Our target is a bacterial partition protein of the ParB/RepB/Spo0J family, whose members help distribute DNA between daughter cells. The site we are concerned with spans two loop regions and the helices and strands beside them, a mixture of hydrophobic side chains, charges and exposed backbone.

Here is the target sequence: MSEQKSQRFLPIDRIKPNPHQPRQYFDPKALQELSQSIKQQGVLQPLIVRNHPILEGYFELVAGERRWRALQLAGETQAPVIIKKLGDTEALEVALLENIQREDLTPIEEGQCYHELMQLHGLTQEELATKLGKDRSTIANMVRLLALPKAIQQDLEMGRLSAGHARALLSLSEHSEQLKLRERILLNNWSVRETEKQVKLILGVRESRASPTSAKIGIDDDLNTELRSIEAELQRYLGTKMRIELKPPFQGEIRLSYFSAEELDRLLALLRSAR

And here is the starting design, a minibinder of 94 residues: MEIRYKVYKAKLHFEYLHKGEIKEVTLPVIAYIDQDGQTYLYDENYKPLNYGPGLDEKGKAIPNSAVIHPELKDLEFIGEYSREEALELLRRHQ

Predicted complex (target, then binder):
Amino acid sequence: MSEQKSQRFLPIDRIKPNPHQPRQYFDPKALQELSQSIKQQGVLQPLIVRNHPILEGYFELVAGERRWRALQLAGETQAPVIIKKLGDTEALEVALLENIQREDLTPIEEGQCYHELMQLHGLTQEELATKLGKDRSTIANMVRLLALPKAIQQDLEMGRLSAGHARALLSLSEHSEQLKLRERILLNNWSVRETEKQVKLILGVRESRASPTSAKIGIDDDLNTELRSIEAELQRYLGTKMRIELKPPFQGEIRLSYFSAEELDRLLALLRSAR
Amino acid sequence: MEIRYKVYKAKLHFEYLHKGEIKEVTLPVIAYIDQDGQTYLYDENYKPLNYGPGLDEKGKAIPNSAVIHPELKDLEFIGEYSREEALELLRRHQ
Repeated sequence: MSEQKSQRFLPIDRIKPNPHQPRQYFDPKALQELSQSIKQQGVLQPLIVRNHPILEGYFELVAGERRWRALQLAGETQAPVIIKKLGDTEALEVALLENIQREDLTPIEEGQCYHELMQLHGLTQEELATKLGKDRSTIANMVRLLALPKAIQQDLEMGRLSAGHARALLSLSEHSEQLKLRERILLNNWSVRETEKQVKLILGVRESRASPTSAKIGIDDDLNTELRSIEAELQRYLGTKMRIELKPPFQGEIRLSYFSAEELDRLLALLRSAR
Repeated sequence: MEIRYKVYKAKLHFEYLHKGEIKEVTLPVIAYIDQDGQTYLYDENYKPLNYGPGLDEKGKAIPNSAVIHPELKDLEFIGEYSREEALELLRRHQ
């Protein structure tokens, strides 16, 4: 049974900033909100500090930099702390592990923490997954987010896109396609399910869009070519898979695919508004 | 096992939040950077610098304020020291 570590209070001016803290900018609105919470409820989670490596009587912040700055903003002169005997590598590991446990961690912040932990220990994604008790796929997906265009990463950090949206965007291999779809997601306020569907449509249209070389053949060949072009146009307009099948001599079918009740309702609304 | 420090004169530029306003200050500092890149900041008199709160132009803490964007720039190399030499340099300026 591990011994319980005693919480102590230290003068806040004896605590120095973390020399390795990756977050350089602190959002003023979020910091003000945390400061107000501290004034009303106190700090529920103590800061993690270690003895300063150079200055006797001083402490170095290992974890809790947002709370430390919010305490400053609140005008507090004392901070609740846990003092740990840690070397430099151990202190960095503790800071990264604490960041991973935060509820307000953005997908980009999470991916960065995993990346840094792997670098620090020379670990594969599988080894890190075992160490953290997580699925390898979870770690891999978060680290992959770091490869997205900067604009999309900013959307993730600001909460305009979720990790699910970003994961769907990663199915597109080209950054230009990812950015084009990102614009459509934001403009249309698409859900993750809708985004996944649109990705499938883009990849499916690319696969099935073998544009036959035009040939100067009879009306039936020209009609088939025109029908395939109309199919592509309507799939883009309707946002769903569709097919036009001719049944000579003068009949045919139009099929629309939907994969949710919400999608069906949208299609029905479009069809009804056509008058 | 041996910790070594590169010591620099530098400038610390930061933004801080105070009374709902964002303000800026730039201060001359002494930076100790160890072989792992960890950075420790002191004022011109080699005294520990606490930039959790905003600081005025004389380096004094401003109550009810918080630094939100610190940046170190204009590094001018002074020398490289062992841990004991670095501590002695700090003591000499007491």

Every structure and binding effect here is a computed estimate, untested by experiment. Each round compares a variant with the incumbent, the best design so far.

We begin with G52S. The binder's Gly52 sits in a loop, grazing the target's Trp68, Arg69 and Gln72. Binding with G52S is predicted to worsen sharply. The variant has no reliable docked arrangement; perhaps the loop needs glycine's flexibility, or there is no room for a side chain.

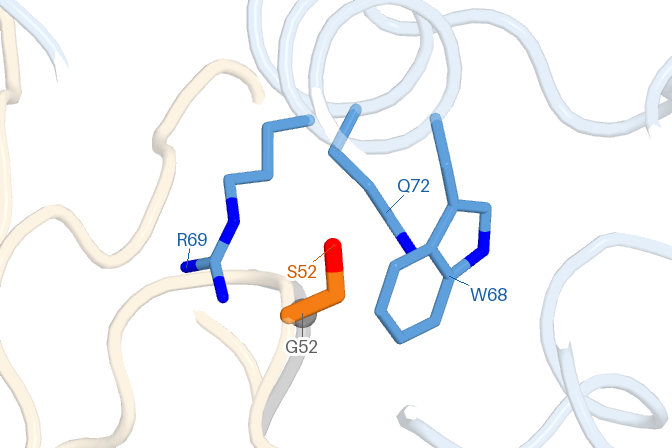
G52S beside the target's Trp68, Arg69 and Gln72, with the old residue in gray, the new one in orange and the target's residues in blue. Here and below, any dashes link polar atoms that lie close in one sampled model; some don't hold up in repeat predictions, and the text doesn't count them.

Round two pairs L17Q with S65N. Leu17, on the binder's first strand, rests against the target's Pro28, Gln32 and Leu73, while the binder's loop residue Ser65 brushes the target's Gln72 and Leu73. In this binder, the pair greatly reduces predicted binding. No convincing complex emerges. Making a hydrophobic contact polar is a plausible cost, but we cannot separate the two substitutions.

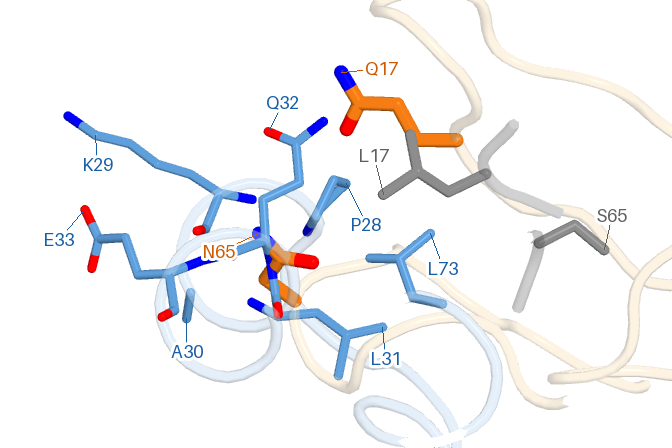
L17Q and S65N, with the variant laid onto the earlier pose, near target residues including Pro28, Gln32 and Leu73.

Next, T39Y accompanies G52S. The binder's Thr39, on the third strand, lightly touches the target's Pro19, and its Gly52 lies by the target's helix as before. Once both are introduced, the modelled interaction weakens severely, and the binder's placement is uncertain. G52S does comparable harm alone, so we learn little about the tyrosine.

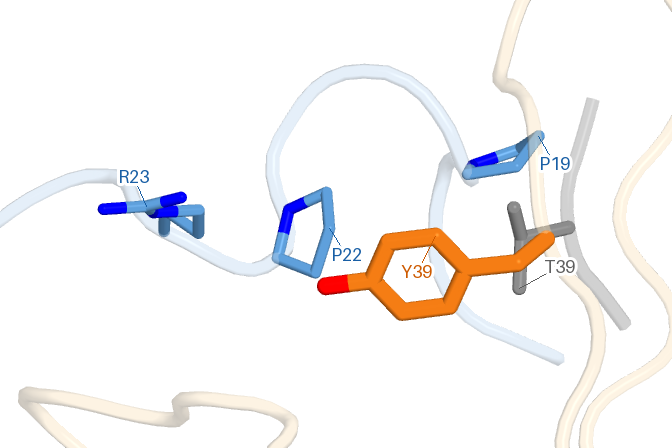
T39Y with the target's Pro19, Pro22 and Arg23.

Round four tries G52Y, putting an aromatic ring where glycine skims the target's Trp68, Arg69 and Gln72. With G52Y applied, binding is expected to be much reduced. Again there is no dependable pose. A small replacement and a large one both fare badly, which suggests that this loop needs glycine itself.

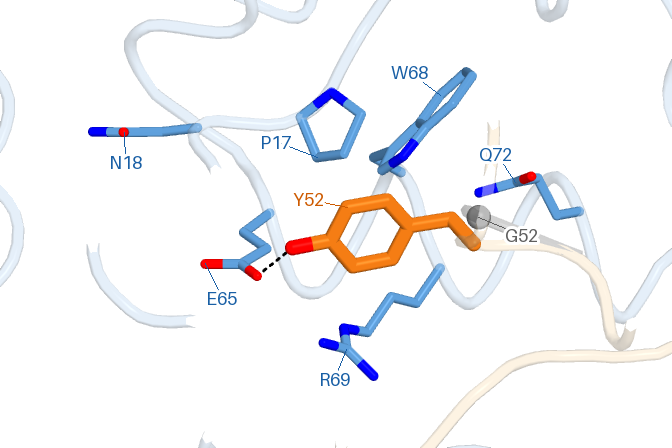
G52Y among target residues including Trp68, Arg69 and Gln72.

Now take S65Q, which lengthens the binder's loop serine at the edge of the target's Gln72 and Leu73. Once S65Q is in the sequence, predicted affinity is far lower. Without a trustworthy complex, contacts cannot tell us why, though this and the earlier asparagine variant are consistent with a loop that needs a small residue.

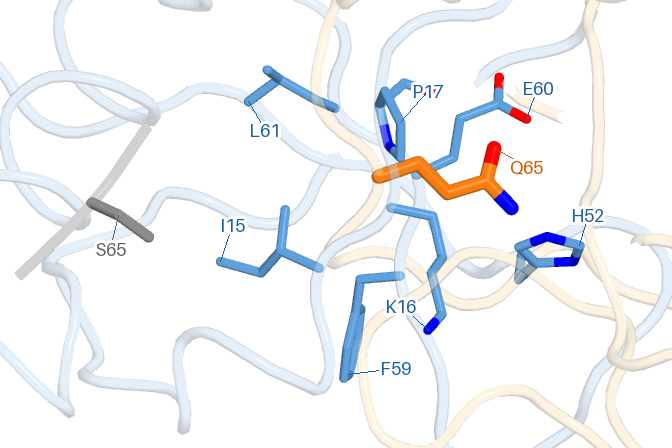
S65Q, with the variant laid onto the earlier pose, and target residues including Lys16, Pro17, His52 and Glu60.

Round six combines Y51T and V67A. The binder's loop residue Tyr51 leans on the target's Pro17, and both it and Val67, on the binder's fourth strand, hydrogen-bond through their backbones to the target's Arg69. Computed binding with this pair worsens, so the starting design remains the incumbent. The variant cannot be placed with confidence. Smaller side chains may lose packing or support the backbone less well, and either could be responsible.

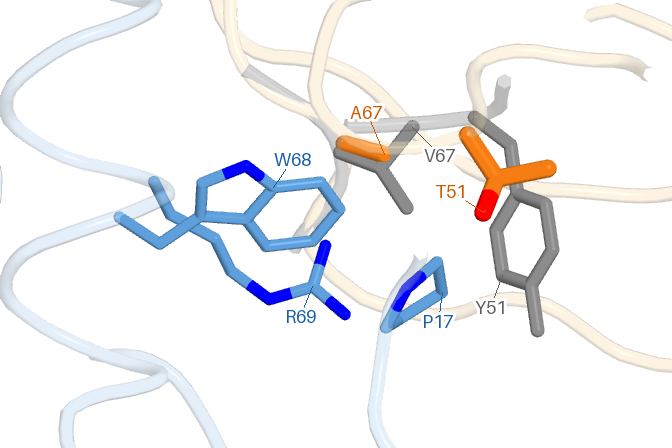
Y51T and V67A with the target's Pro17, Trp68 and Arg69.

We turn to D36L, in a binder loop where Asp36 makes no lasting contact with the target. In this binder, D36L greatly boosts predicted binding, and the variant becomes the incumbent. The leucine settles against the target's Leu92, and elsewhere the binder's Ile22 meets the target's Pro28. The likely explanation is that a nonpolar side chain can cover hydrophobic surface where a carboxylate would rather stay in water.

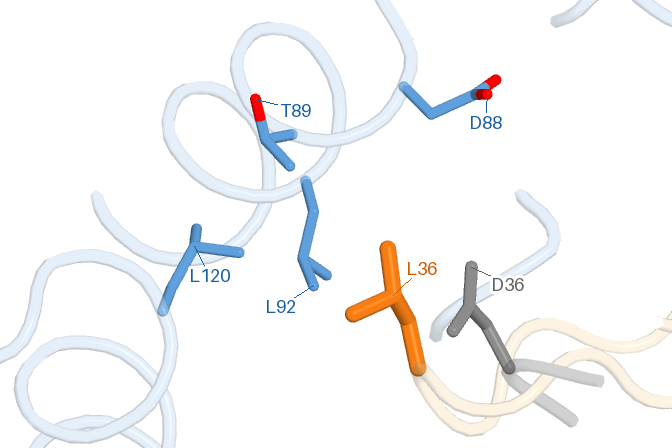
D36L with the target's Asp88, Thr89, Leu92 and Leu120.

Round eight is Y40F. Tyr40, on the binder's third strand, nestles among the target's Pro19, His52 and Pro53 and hydrogen-bonds to its Glu60. Once Y40F is introduced, the modelled interaction weakens, and we keep tyrosine. Phenylalanine preserves the ring contacts but loses the bond to the target's Glu60, which points to the hydroxyl as the valuable difference.

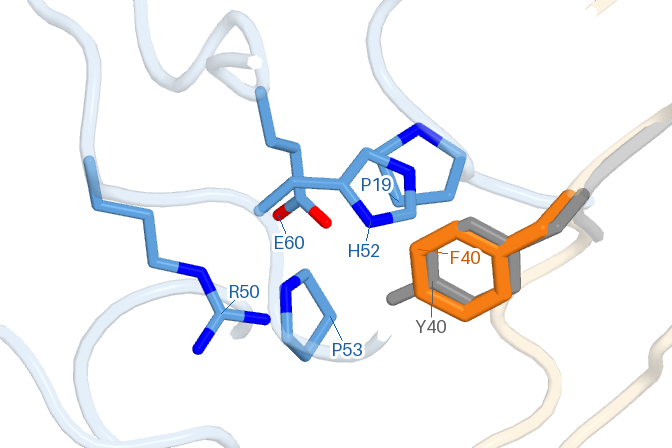
Y40F with the target's Pro19, Arg50, His52, Pro53 and Glu60.

Then comes D34N, on the binder's second strand, where Asp34 has no consistent partner on the target. With D34N applied, binding is predicted to be enhanced, and we carry it forward. The asparagine only grazes the target's Asp88, but hydrogen bonds appear from the binder's Gln38 to the target's Asp88 backbone, from binder Tyr40 to target Arg50, and from binder Arg83 to the target's Pro53 backbone. Removing a negative charge near the target's aspartate probably eases repulsion.

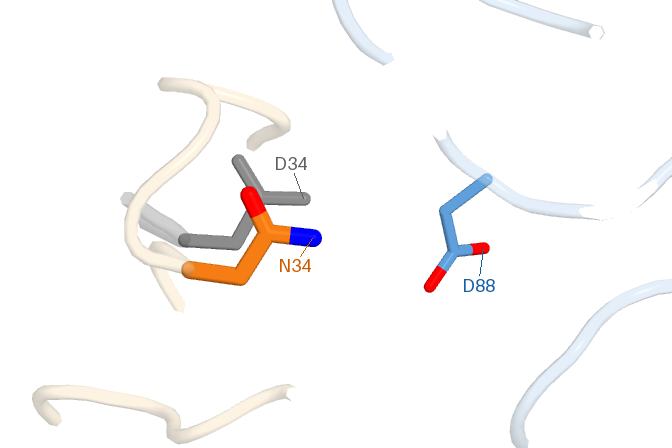
D34N beside the target's Asp88.

Round ten joins L36V with P48Y, both in binder loops. In the incumbent, Leu36 now lies against the target's Asp88 and Thr89, and Pro48 against the target's Leu55. Once both are in the sequence, affinity is expected to be lower, so neither stays. The tyrosine reaches the target's Lys16 and Leu55, but the shorter valine only skims its Leu92. The new bonds to the target's Asp88 and Arg50 vanish, as does the contact between binder Tyr42 and target Leu55. Lost reach or added bulk could each account for this.

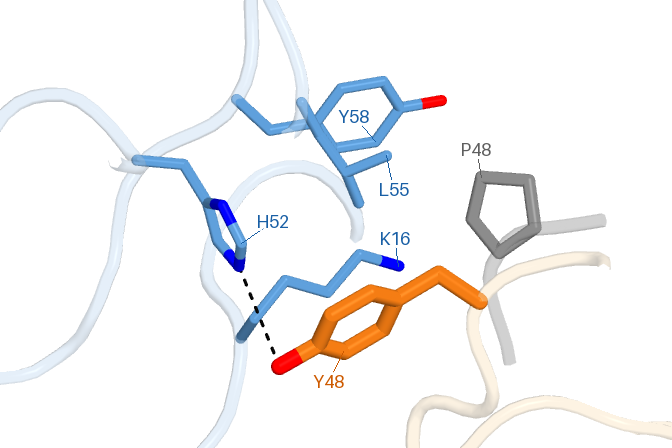
P48Y with the target's Lys16, His52, Leu55 and Tyr58.

Consider L49V with N64S, again in loops. The binder's Leu49 brushes the target's Lys16, and the binder's Asn64 hydrogen-bonds to the backbone of the target's Ala74. Predicted binding with this pair worsens greatly, and the incumbent stands. The valine has no stable contact, while the serine touches the target's Trp68 and bonds to its Gln72 and, through the binder backbone, its Arg69. Binder Arg91 also gains a salt bridge with target Glu56. Yet binder Leu17 loses the target's Gln32 and Leu73, and binder Ala66 leaves the target's Arg69. The new contacts may not repay that lost packing, though we cannot assign the cost to either substitution.

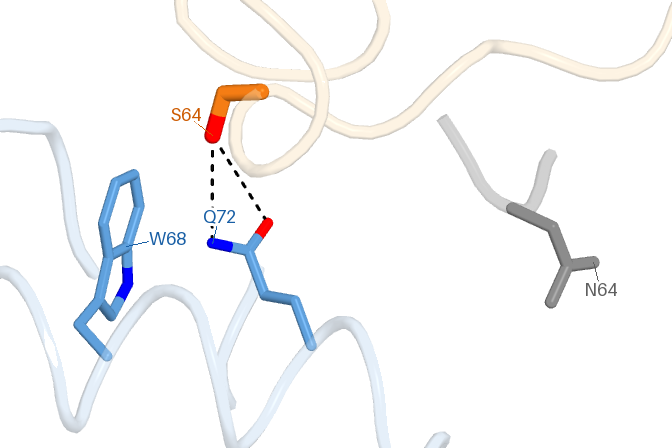
N64S, with the old binder laid onto the new pose, beside the target's Trp68 and Gln72.

Round twelve is Y32F, on the binder's second strand, where Tyr32 just reaches the target's Ile54. In this binder, Y32F does not appreciably alter predicted binding, and the incumbent is retained. The phenylalanine makes no persistent contact; binder Ile68 gains the target's Pro28, while binder Leu90 loses the target's Ile54. This hydroxyl seems to matter less than the one at position 40.

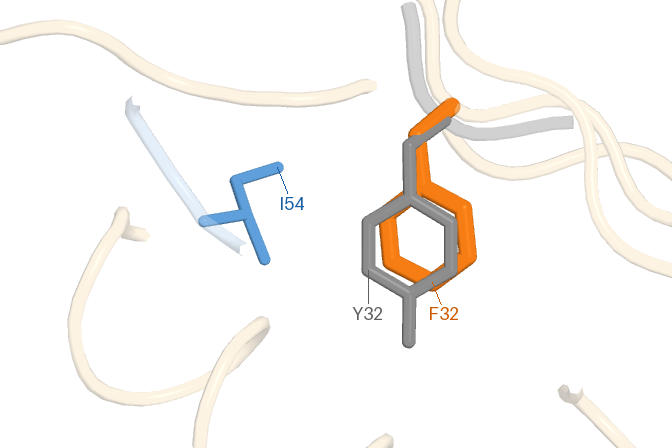
Y32F beside the target's Ile54.

Now we pair Y42V with L87K. Tyr42, on the binder's third strand, contacts the target's Leu55, and Leu87, on the binder's helix, contacts the target's Ile54. Once both are introduced, the computed interaction strengthens, giving a new incumbent. The valine still meets the target's Leu55, and the lysine lies along its Ile54 and Glu56. Binder residues Tyr32, Asn50 and Leu90 pick up the target's Ile54, Asp13 and Leu55 respectively, while binder Pro48 lets go of that leucine. Lysine plausibly suits this spot, offering a hydrocarbon stem to isoleucine and a positive tip near glutamate, but the credit belongs to the pair.

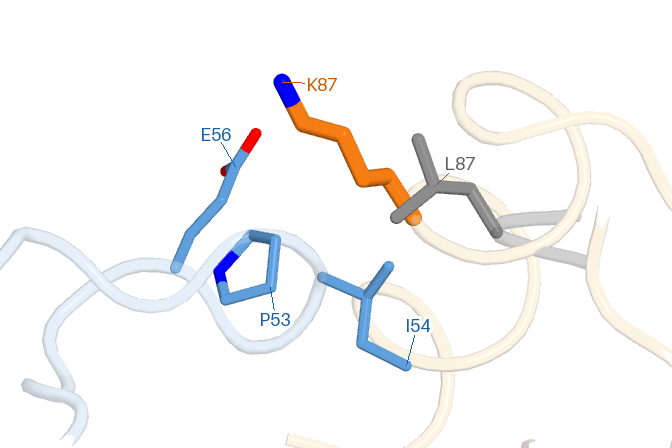
L87K with the target's Pro53, Ile54 and Glu56.

Round fourteen, N64G, removes the binder loop side chain that bonds to the backbone of the target's Ala74. With N64G applied, binding is expected to be roughly maintained, and the incumbent stays. Glycine makes only glancing contact with the target's Gln72, Leu73 and Gly75. The hydrogen bond therefore looks dispensable, and its loss alone is unlikely to explain round eleven.

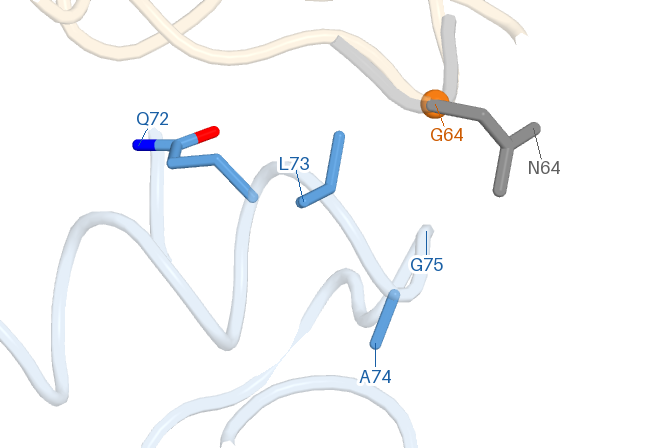
N64G with the target's Gln72, Leu73, Ala74 and Gly75.

The best design overall thus carries D34N, D36L, Y42V and L87K. Its interface is modelled with confidence, and it is predicted to bind far better than the start.

Here is its sequence: MEIRYKVYKAKLHFEYLHKGEIKEVTLPVIAYINQLGQTYLVDENYKPLNYGPGLDEKGKAIPNSAVIHPELKDLEFIGEYSREEAKELLRRHQ

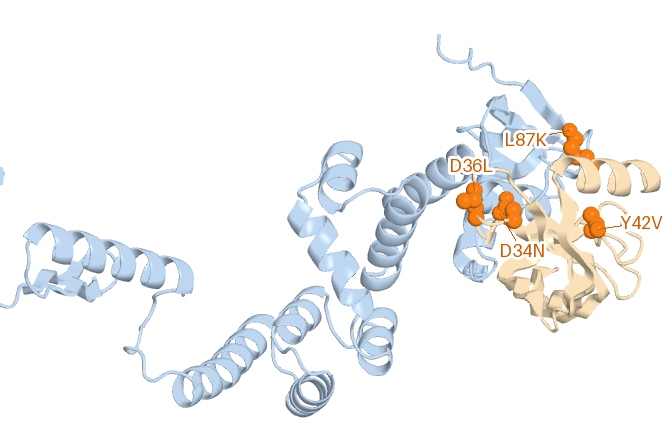
The whole final complex, with the target in pale blue, the binder in pale orange and the side chains that differ from the start as orange spheres.

So what does this target want? The predictions favor a binder whose strands pair with exposed target backbone, binder Thr39 with target Pro19 and binder Ile68 with target Phe26. They favor tyrosine at binder position 40, bonding to the target's Arg50 and Glu60, with leucine at 36 and neutral asparagine at 34 near the target's Asp88. Along the target's Ile54, Leu55 and Glu56, they favor hydrophobic packing edged with positive charge: the binder's Val42 and Lys87, tested together, supported by its Leu90 and Arg91.

They also favor keeping the binder's Gly52 and Ser65 and, on the weaker evidence of paired substitutions, its Leu17, Pro48, Leu49, Tyr51 and Val67. Phenylalanine at 32 and glycine at 64 appear tolerated. What they advise against in the binder is aspartate at 34 or 36, losing the hydroxyl at 40, and larger side chains at 52 or 65.